# Varying a nanobody against DNA topoisomerase I

The surface we set our eyes on here belonged to DNA topoisomerase I from the TACK group of archaea. A nanobody covered a patch of helices and adjoining loops, where hydrophobic side chains lay among charged ones. All the structures and binding outcomes were computed, and none came from an assay.

The target: MKCRICNREALEKYCELHEKAYRNIVQKYDSWKRAMDVSWKEYLNEIAKNPYTGSWAKEVAEQLLKNEDR

The starting nanobody: EVQLLESGGGEVQPGGSLRLSCAASGFTFSSYYMSWYRQAPGKQREWVSTITKRGRAFYAESVKGRFTISRDNAKNTLYLQMSSLRAEDTAVYYCAKIKYFMTFTPGGVDSWGQGTLVTVKP

Computed backbone of the complex, before any changes:
């Protein structure tokens, strides 16, 4: 299977590197939600547009915003 | 045009208190995270406190327990109540409209006020 974001091999939705970034985004959301009162969409928008975000995380956040995924 | 106008600075003795205000205009104030930053002579501008859209507050370790950030969305005003002031709190204090809430550096700021000087004298 192809990664939804790049041409690398994927087990399901993402390649190994994008999958790691995806899991980290999901895992850290509860902390940011509690700290900053942010919705999932606001959280993803921040990750996508913040220049200090790593490229793997930025690309996953952009993909999730386009597809309205959980 | 975004305008942020700070007031309330002045001279105070150690242990004293001051309340800073920031009048905001030119944007939907209630839709933005707001912060206070400060800049001491010869130093870089540093983060002091951030308040969320709903009023939850965060503080730099150096001011925690002594400063209280608040906002009045009906009046488009940001506040900083400073207590137990110390010599190291001497700085120009800046009101800041936040662009990136995950960033606690000047790079996460969209717009700055002109600043108000706080001087803590012996």
């Amino acid at each position: 299977m192809k990664c939804r974001i790049c041409n690398r091999e994927a087990l399901e939705k993402y390649c190994e590197l994008h999958e790691k970034a995806y899991r980290n985004i999901v895992q850290k959301y509860d902390s940011w939600k509690r700290a900053m009162d942010v919705s999932w969409k606001e959280y993803l928008n921040e990750i996508a547009k913040n220049p200090y975000t790593g490229s793997w995380a930025k690309e996953v956040a952009e993909q999730l915003l386009k597809n309205e995924d959980r | 045009e975004v305008q942020l106008l700070e007031s309330g600075g002045g001279e105070v003795q150690p242990g004293g208190s001051l309340r800073l205000s920031c009048a905001a205009s030119g944007f939907t104030f209630s839709s933005y995270y707001m912060s206070w930053y400060r800049q001491a002579p010869g130093k870089q501008r540093e983060w002091v406190s951030t308040i969320t859209k709903r009023g939850r507050a965060f503080y730099a370790e150096s001011v925690k327990g002594r400063f209280t950030i608040s906002r009045d969305n009906a009046k488009n005003t940001l506040y900083l109540q400073m207590s137990s002031l110390r010599a190291e709190d001497t700085a120009v204090y800046y009101c800041a409209k936040i662009k990136y809430f995950m960033t606690f550096t000047p790079g996460g700021v969209d717009s700055w006020g002109q600043g108000t000087l706080v001087t803590v004298k012996p």

Numbering runs sequentially along each chain rather than by an antibody scheme. Each variant was made from the best nanobody so far, the parent sequence, and compared with it.

## p.Phe101His and p.Met102Phe

In the binder's CDR3, Phe101 lay against target Trp32, Met36, Val38 and Glu46, and Met102 against target Trp32, Tyr43, Glu46 and Ile47. Both backbones hydrogen-bonded to that glutamate. Here's the takeaway for p.Phe101His with p.Met102Phe: predicted binding deteriorated sharply. No reliable pose emerged. A more polar ring at 101 or a stiffer side chain at 102 may have been responsible.

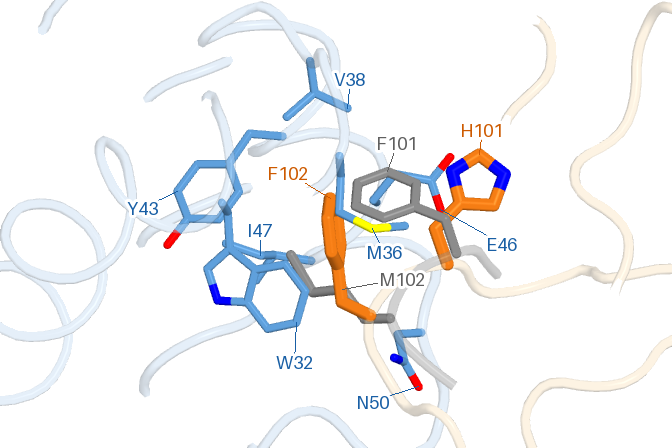
Binder p.Phe101His and p.Met102Phe, old side chains gray and new orange, with target residues including Trp32 and Glu46 in blue. These views use one predicted model apiece and draw its polar contacts as dashes; some don't hold up in repeat predictions, and the text doesn't count them.

## p.Tyr33Trp

In CDR1, Tyr33 touched target Met36 and hydrogen-bonded to its backbone. The verdict on p.Tyr33Trp was reduced predicted binding. The variant could not be placed confidently, but losing the hydroxyl's hydrogen bond may have been costly in this parent sequence.

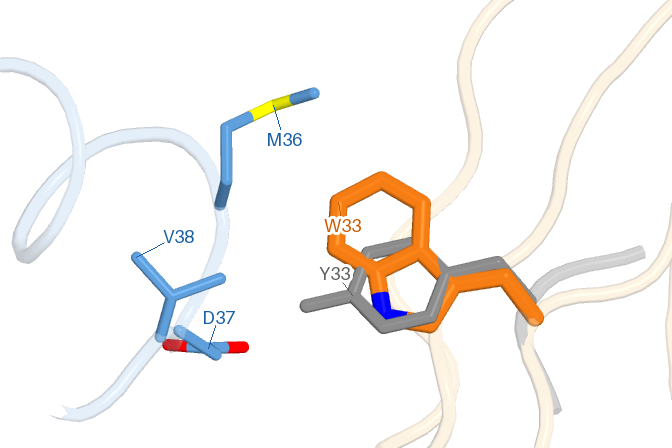
Binder p.Tyr33Trp beside target Met36, Asp37 and Val38.

## p.Lys53His and p.Phe101Lys

Lys53 in CDR2 formed a salt bridge with target Glu42, while Phe101 occupied the patch around target Trp32. Benchmarked against the parent sequence, the variant with p.Lys53His and p.Phe101Lys ranked far lower for predicted binding. Its pose was uncertain. A charge among hydrophobic residues was a plausible cause, though neither mutation was tested alone.

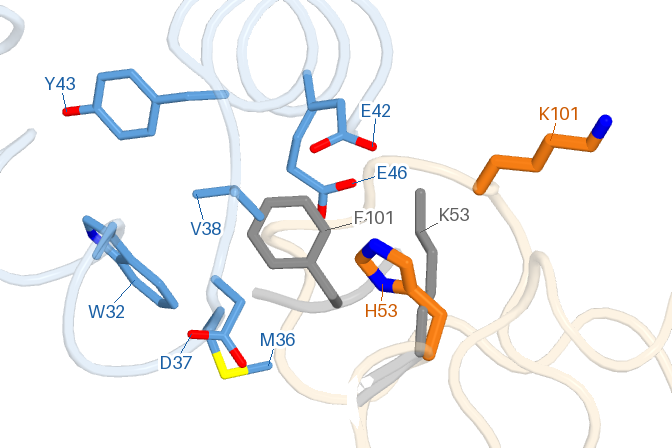
Binder p.Lys53His and p.Phe101Lys, laid onto the parent's pose, near target Trp32, Glu42 and Glu46.

## p.Thr52Asn and p.Phe58Met

In CDR2, Thr52 touched target Met36, and Phe58 covered target Ala35 and Met36. Following p.Thr52Asn and p.Phe58Met, the complex showed improved predicted binding, and this became the parent sequence.

Asn52 kept the contact with target Met36 and added a hydrogen bond to its backbone. Met58 kept both contacts and also reached target Trp32. Elsewhere, binder Thr50 and Arg56 settled against target Met36, and binder Phe104 against target Trp32. Binder Tyr33 lost its hydrogen bond, and binder Lys53 and Arg56 their salt bridges. The amide, the flexible methionine or both may have seated the binder better.

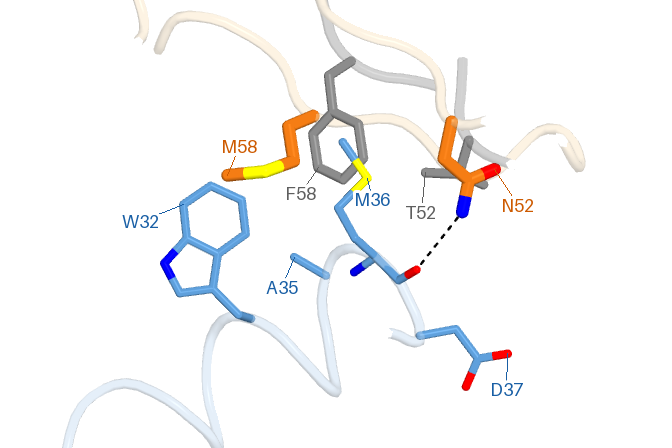
Binder p.Thr52Asn and p.Phe58Met with target Trp32, Ala35 and Met36.

## p.Thr50Ser

Thr50 in CDR2 now rested on target Met36. When p.Thr50Ser was examined, modelled binding was essentially unaffected, and the parent sequence stayed. Serine only grazed that methionine, suggesting that threonine's methyl group contributed little.

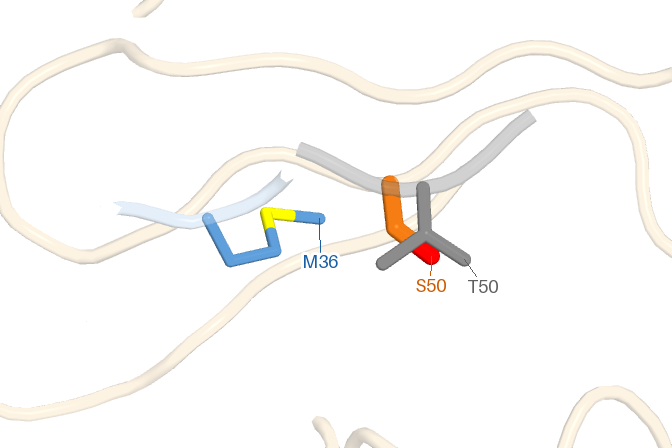
Binder p.Thr50Ser beside target Met36.

## p.Phe104Asp

Phe104 in CDR3 leaned on target Trp32. The predicted interaction between the target and the p.Phe104Asp variant suffered badly. No dependable pose was found. A carboxylate is costly to remove from water, and probably suited this aromatic neighborhood poorly.

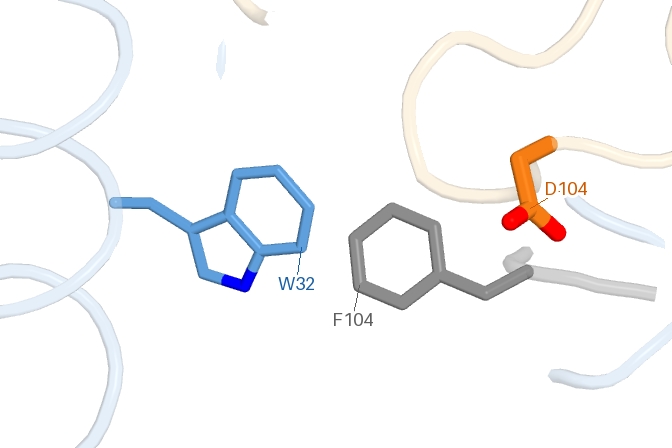
Binder p.Phe104Asp beside target Trp32.

## p.Arg56Tyr and p.Met102Phe

Arg56 in CDR2 hydrogen-bonded to the target's Arg34 backbone and touched its Met36, while binder Met102 sat among target Trp32, Tyr43, Glu46 and Ile47. The takeaway for p.Arg56Tyr with p.Met102Phe: computed binding deteriorated greatly, leaving no trustworthy pose. Both variants carrying Phe102 had fared badly, hinting at a poor fit for the ring, but each had another mutation too.

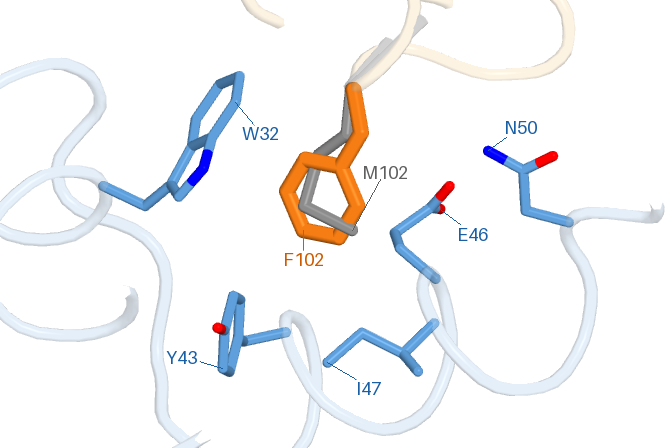
Binder p.Met102Phe among target Trp32, Tyr43, Glu46 and Ile47.

## p.Met58Gly and p.Thr103Ser

Binder Met58 spanned target Trp32, Ala35 and Met36. Thr103 in CDR3 hydrogen-bonded to target Asn50 and touched target Tyr52. The verdict on p.Met58Gly with p.Thr103Ser was greatly reduced predicted binding. The pose was unresolved. Both mutations removed nonpolar surface, and glycine may also have loosened the backbone.

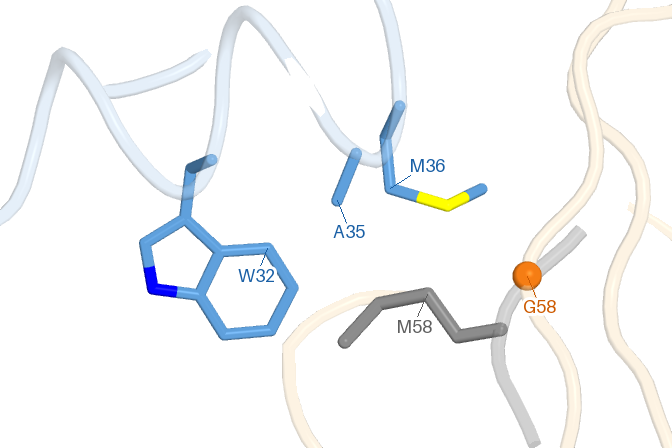
Binder p.Met58Gly near target Trp32, Ala35 and Met36.

## p.Tyr100Leu and p.Phe101Val

In CDR3, Tyr100 lay along target Lys49, Asn50 and Pro51, and Phe101 against target Trp32, Val38 and Glu46. Against the parent sequence, p.Tyr100Leu with p.Phe101Val ranked far lower for modelled binding. No convincing pose appeared. Smaller, branched side chains perhaps could not replace one or both flat rings.

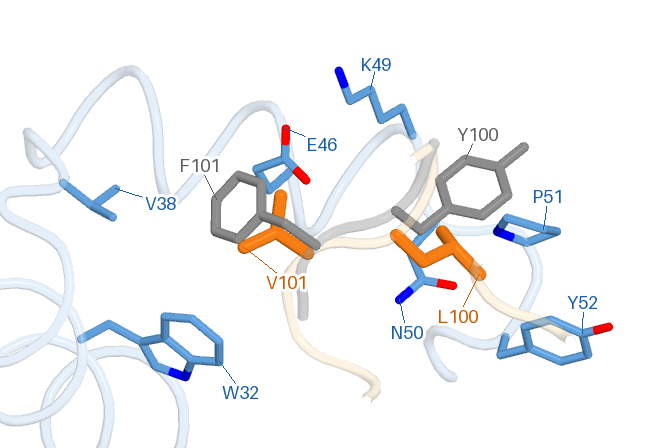
Binder p.Tyr100Leu and p.Phe101Val with target Trp32, Glu46, Lys49 and Pro51.

## p.Phe104Ile and p.Gly107Leu

Further along CDR3, Phe104 contacted target Trp32, and Gly107 just brushed target Tyr52. Following p.Phe104Ile and p.Gly107Leu, the complex showed roughly unchanged predicted binding, and neither was kept. Ile104 made no lasting contact. Binder Leu107 and Tyr100 now met target Tyr52, while binder Thr103 left it. Gains and losses may have cancelled.

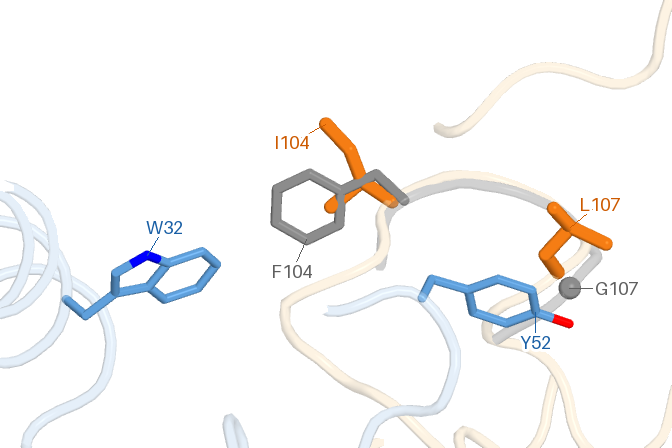
Binder p.Phe104Ile and p.Gly107Leu with target Trp32 and Tyr52.

## p.Arg56Lys and p.Ala57Pro

In CDR2, Arg56 held the target's Arg34 backbone, and Ala57 skimmed target Ala35 and Met36. With p.Arg56Lys and p.Ala57Pro, the modelled interaction was largely unaffected, so the parent sequence stood.

Lys56 kept the hydrogen bond, touched target Ala35 and formed a salt bridge with target Asp37, while Pro57 stayed peripheral. Binder Thr50 lost target Met36, and binder Met58 lost target Trp32, possibly offsetting those gains.

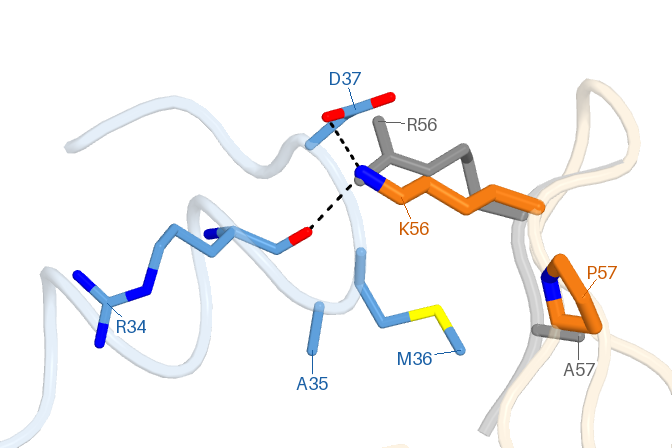
Binder p.Arg56Lys and p.Ala57Pro along target Arg34 through Asp37.

## p.Arg54Lys

Arg54 in CDR2 formed a salt bridge with target Asp37. The takeaway for p.Arg54Lys: predicted binding held about steady, and the mutation was not kept. Lysine found no consistent partner, so that bridge probably added little.

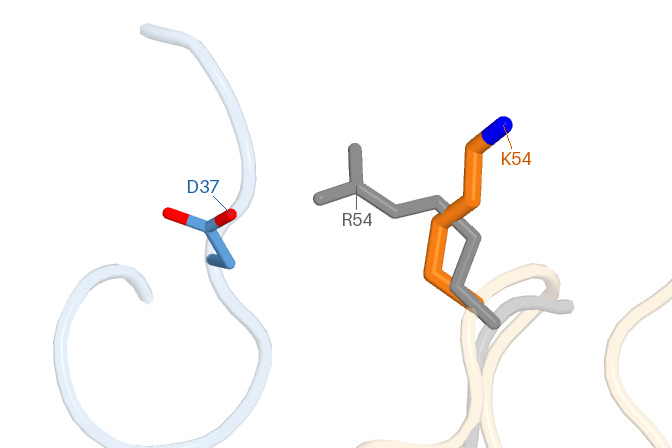
Binder p.Arg54Lys beside target Asp37.

## p.Met58Phe and p.Tyr100Ile

Binder Met58 touched target Trp32, Ala35 and Met36, and binder Tyr100 covered target Lys49 through Pro51. The verdict on p.Met58Phe with p.Tyr100Ile was much weaker predicted binding, without a credible pose. Phe58 had been accommodated in the starting design, so suspicion fell on losing the ring at 100, although the reversion could have contributed.

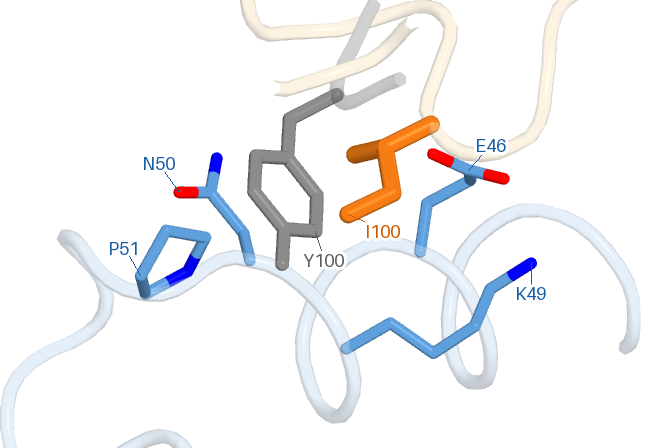
Binder p.Tyr100Ile near target Lys49, Asn50 and Pro51.

## p.Arg56His and p.Phe104Asn

Binder Arg56 bonded to the target's Arg34 backbone, and binder Phe104 met target Trp32. When p.Arg56His and p.Phe104Asn were examined together, computed binding was diminished. His56 touched target Met36 and Asp37 without that bond, and Asn104 had no stable contact. Binder Phe101 also lost its backbone hydrogen bond to target Glu46. Any of these losses could have mattered.

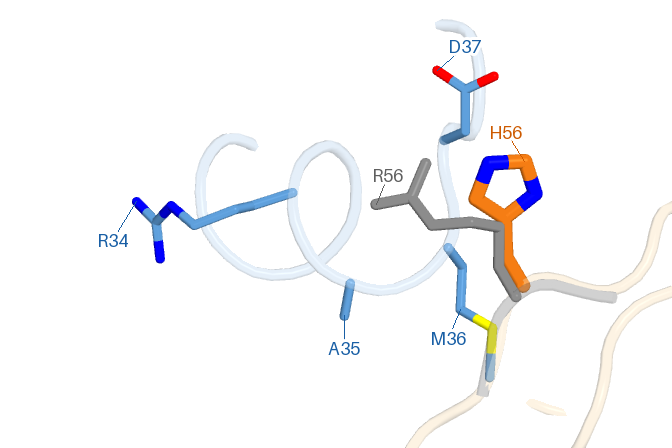
Binder p.Arg56His near target Arg34, Met36 and Asp37.

## p.Asn52Ser and p.Thr103Tyr

Binder Asn52 hydrogen-bonded to the target's Met36 backbone, and binder Thr103 to target Asn50. With p.Asn52Ser and p.Thr103Tyr, the predicted interaction suffered. Ser52 hardly reached the methionine, and Tyr103 retained only the contact with target Tyr52. Losing either hydrogen bond, or both, probably explained the decline.

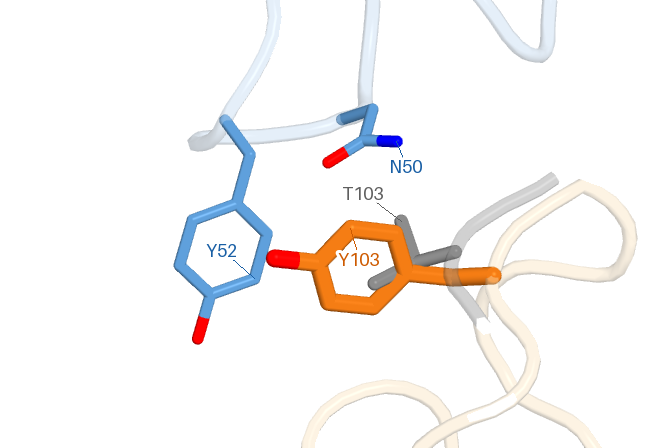
Binder p.Thr103Tyr beside target Asn50 and Tyr52.

## p.Tyr33Trp

In this parent sequence, Tyr33 of CDR1 simply rested on target Met36. Benchmarked against it, the p.Tyr33Trp variant ranked higher for predicted binding and was carried forward. Trp33 spread across target Trp32, Met36 and Val38. Binder Lys53 regained its salt bridge to target Glu42, and binder Met102 its backbone hydrogen bond to target Glu46. Binder Thr50 lost target Met36, and binder Met58 lost target Ala35.

Why had the same mutation hurt earlier? Plausibly, once binder Asn52 had taken over the hydrogen bond to the target's backbone, tyrosine's hydroxyl was dispensable and a larger ring could pay off.

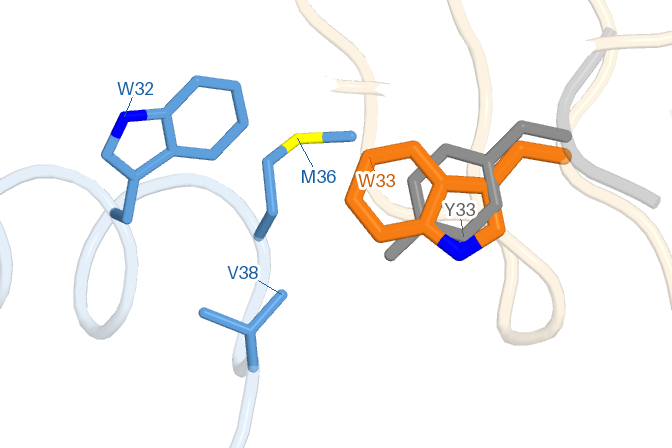
Binder p.Tyr33Trp with target Trp32, Met36 and Val38.

## p.Tyr33Trp, p.Thr52Asn and p.Phe58Met together

The best design carried these three mutations. It ranked far above the start for predicted binding, with moderate confidence in its modelled interface.

Its sequence: EVQLLESGGGEVQPGGSLRLSCAASGFTFSSYWMSWYRQAPGKQREWVSTINKRGRAMYAESVKGRFTISRDNAKNTLYLQMSSLRAEDTAVYYCAKIKYFMTFTPGGVDSWGQGTLVTVKP

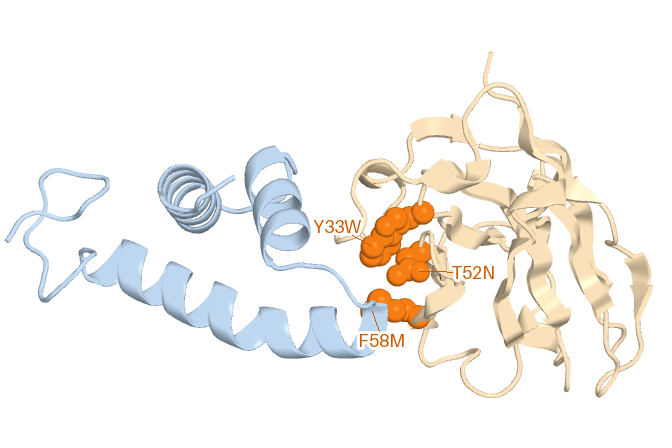
The final complex, target pale blue and binder pale orange, with side chains that differ from the start as orange spheres.

So what did this target want? The predictions favored hydrophobic cover over its Trp32, Met36 and Val38, supplied by binder Trp33, Met58 and Phe101. Tryptophan at 33 helped only with Asn52 and Met58 in place. They also favored keeping flexible Met102 against target Tyr43 and Ile47, aromatic Tyr100 over target Pro51, and a nonpolar side chain at binder position 104.

Around that core, the favored hydrogen bonds ran from binder Asn52 and Arg56 to the target's backbone, from binder Thr103 to target Asn50, and from the CDR3 backbone to target Glu46. Binder positions 50, 54, 57 and 107 tolerated the substitutions tried, and 56 accepted lysine.

The clearest thing to avoid was aspartate at binder position 104. Judging only from paired mutations, the predictions also disfavored replacing the binder's Tyr100 or Phe101, placing rings at 56, 102 or 103, and trimming 52 or 58 to a very small side chain.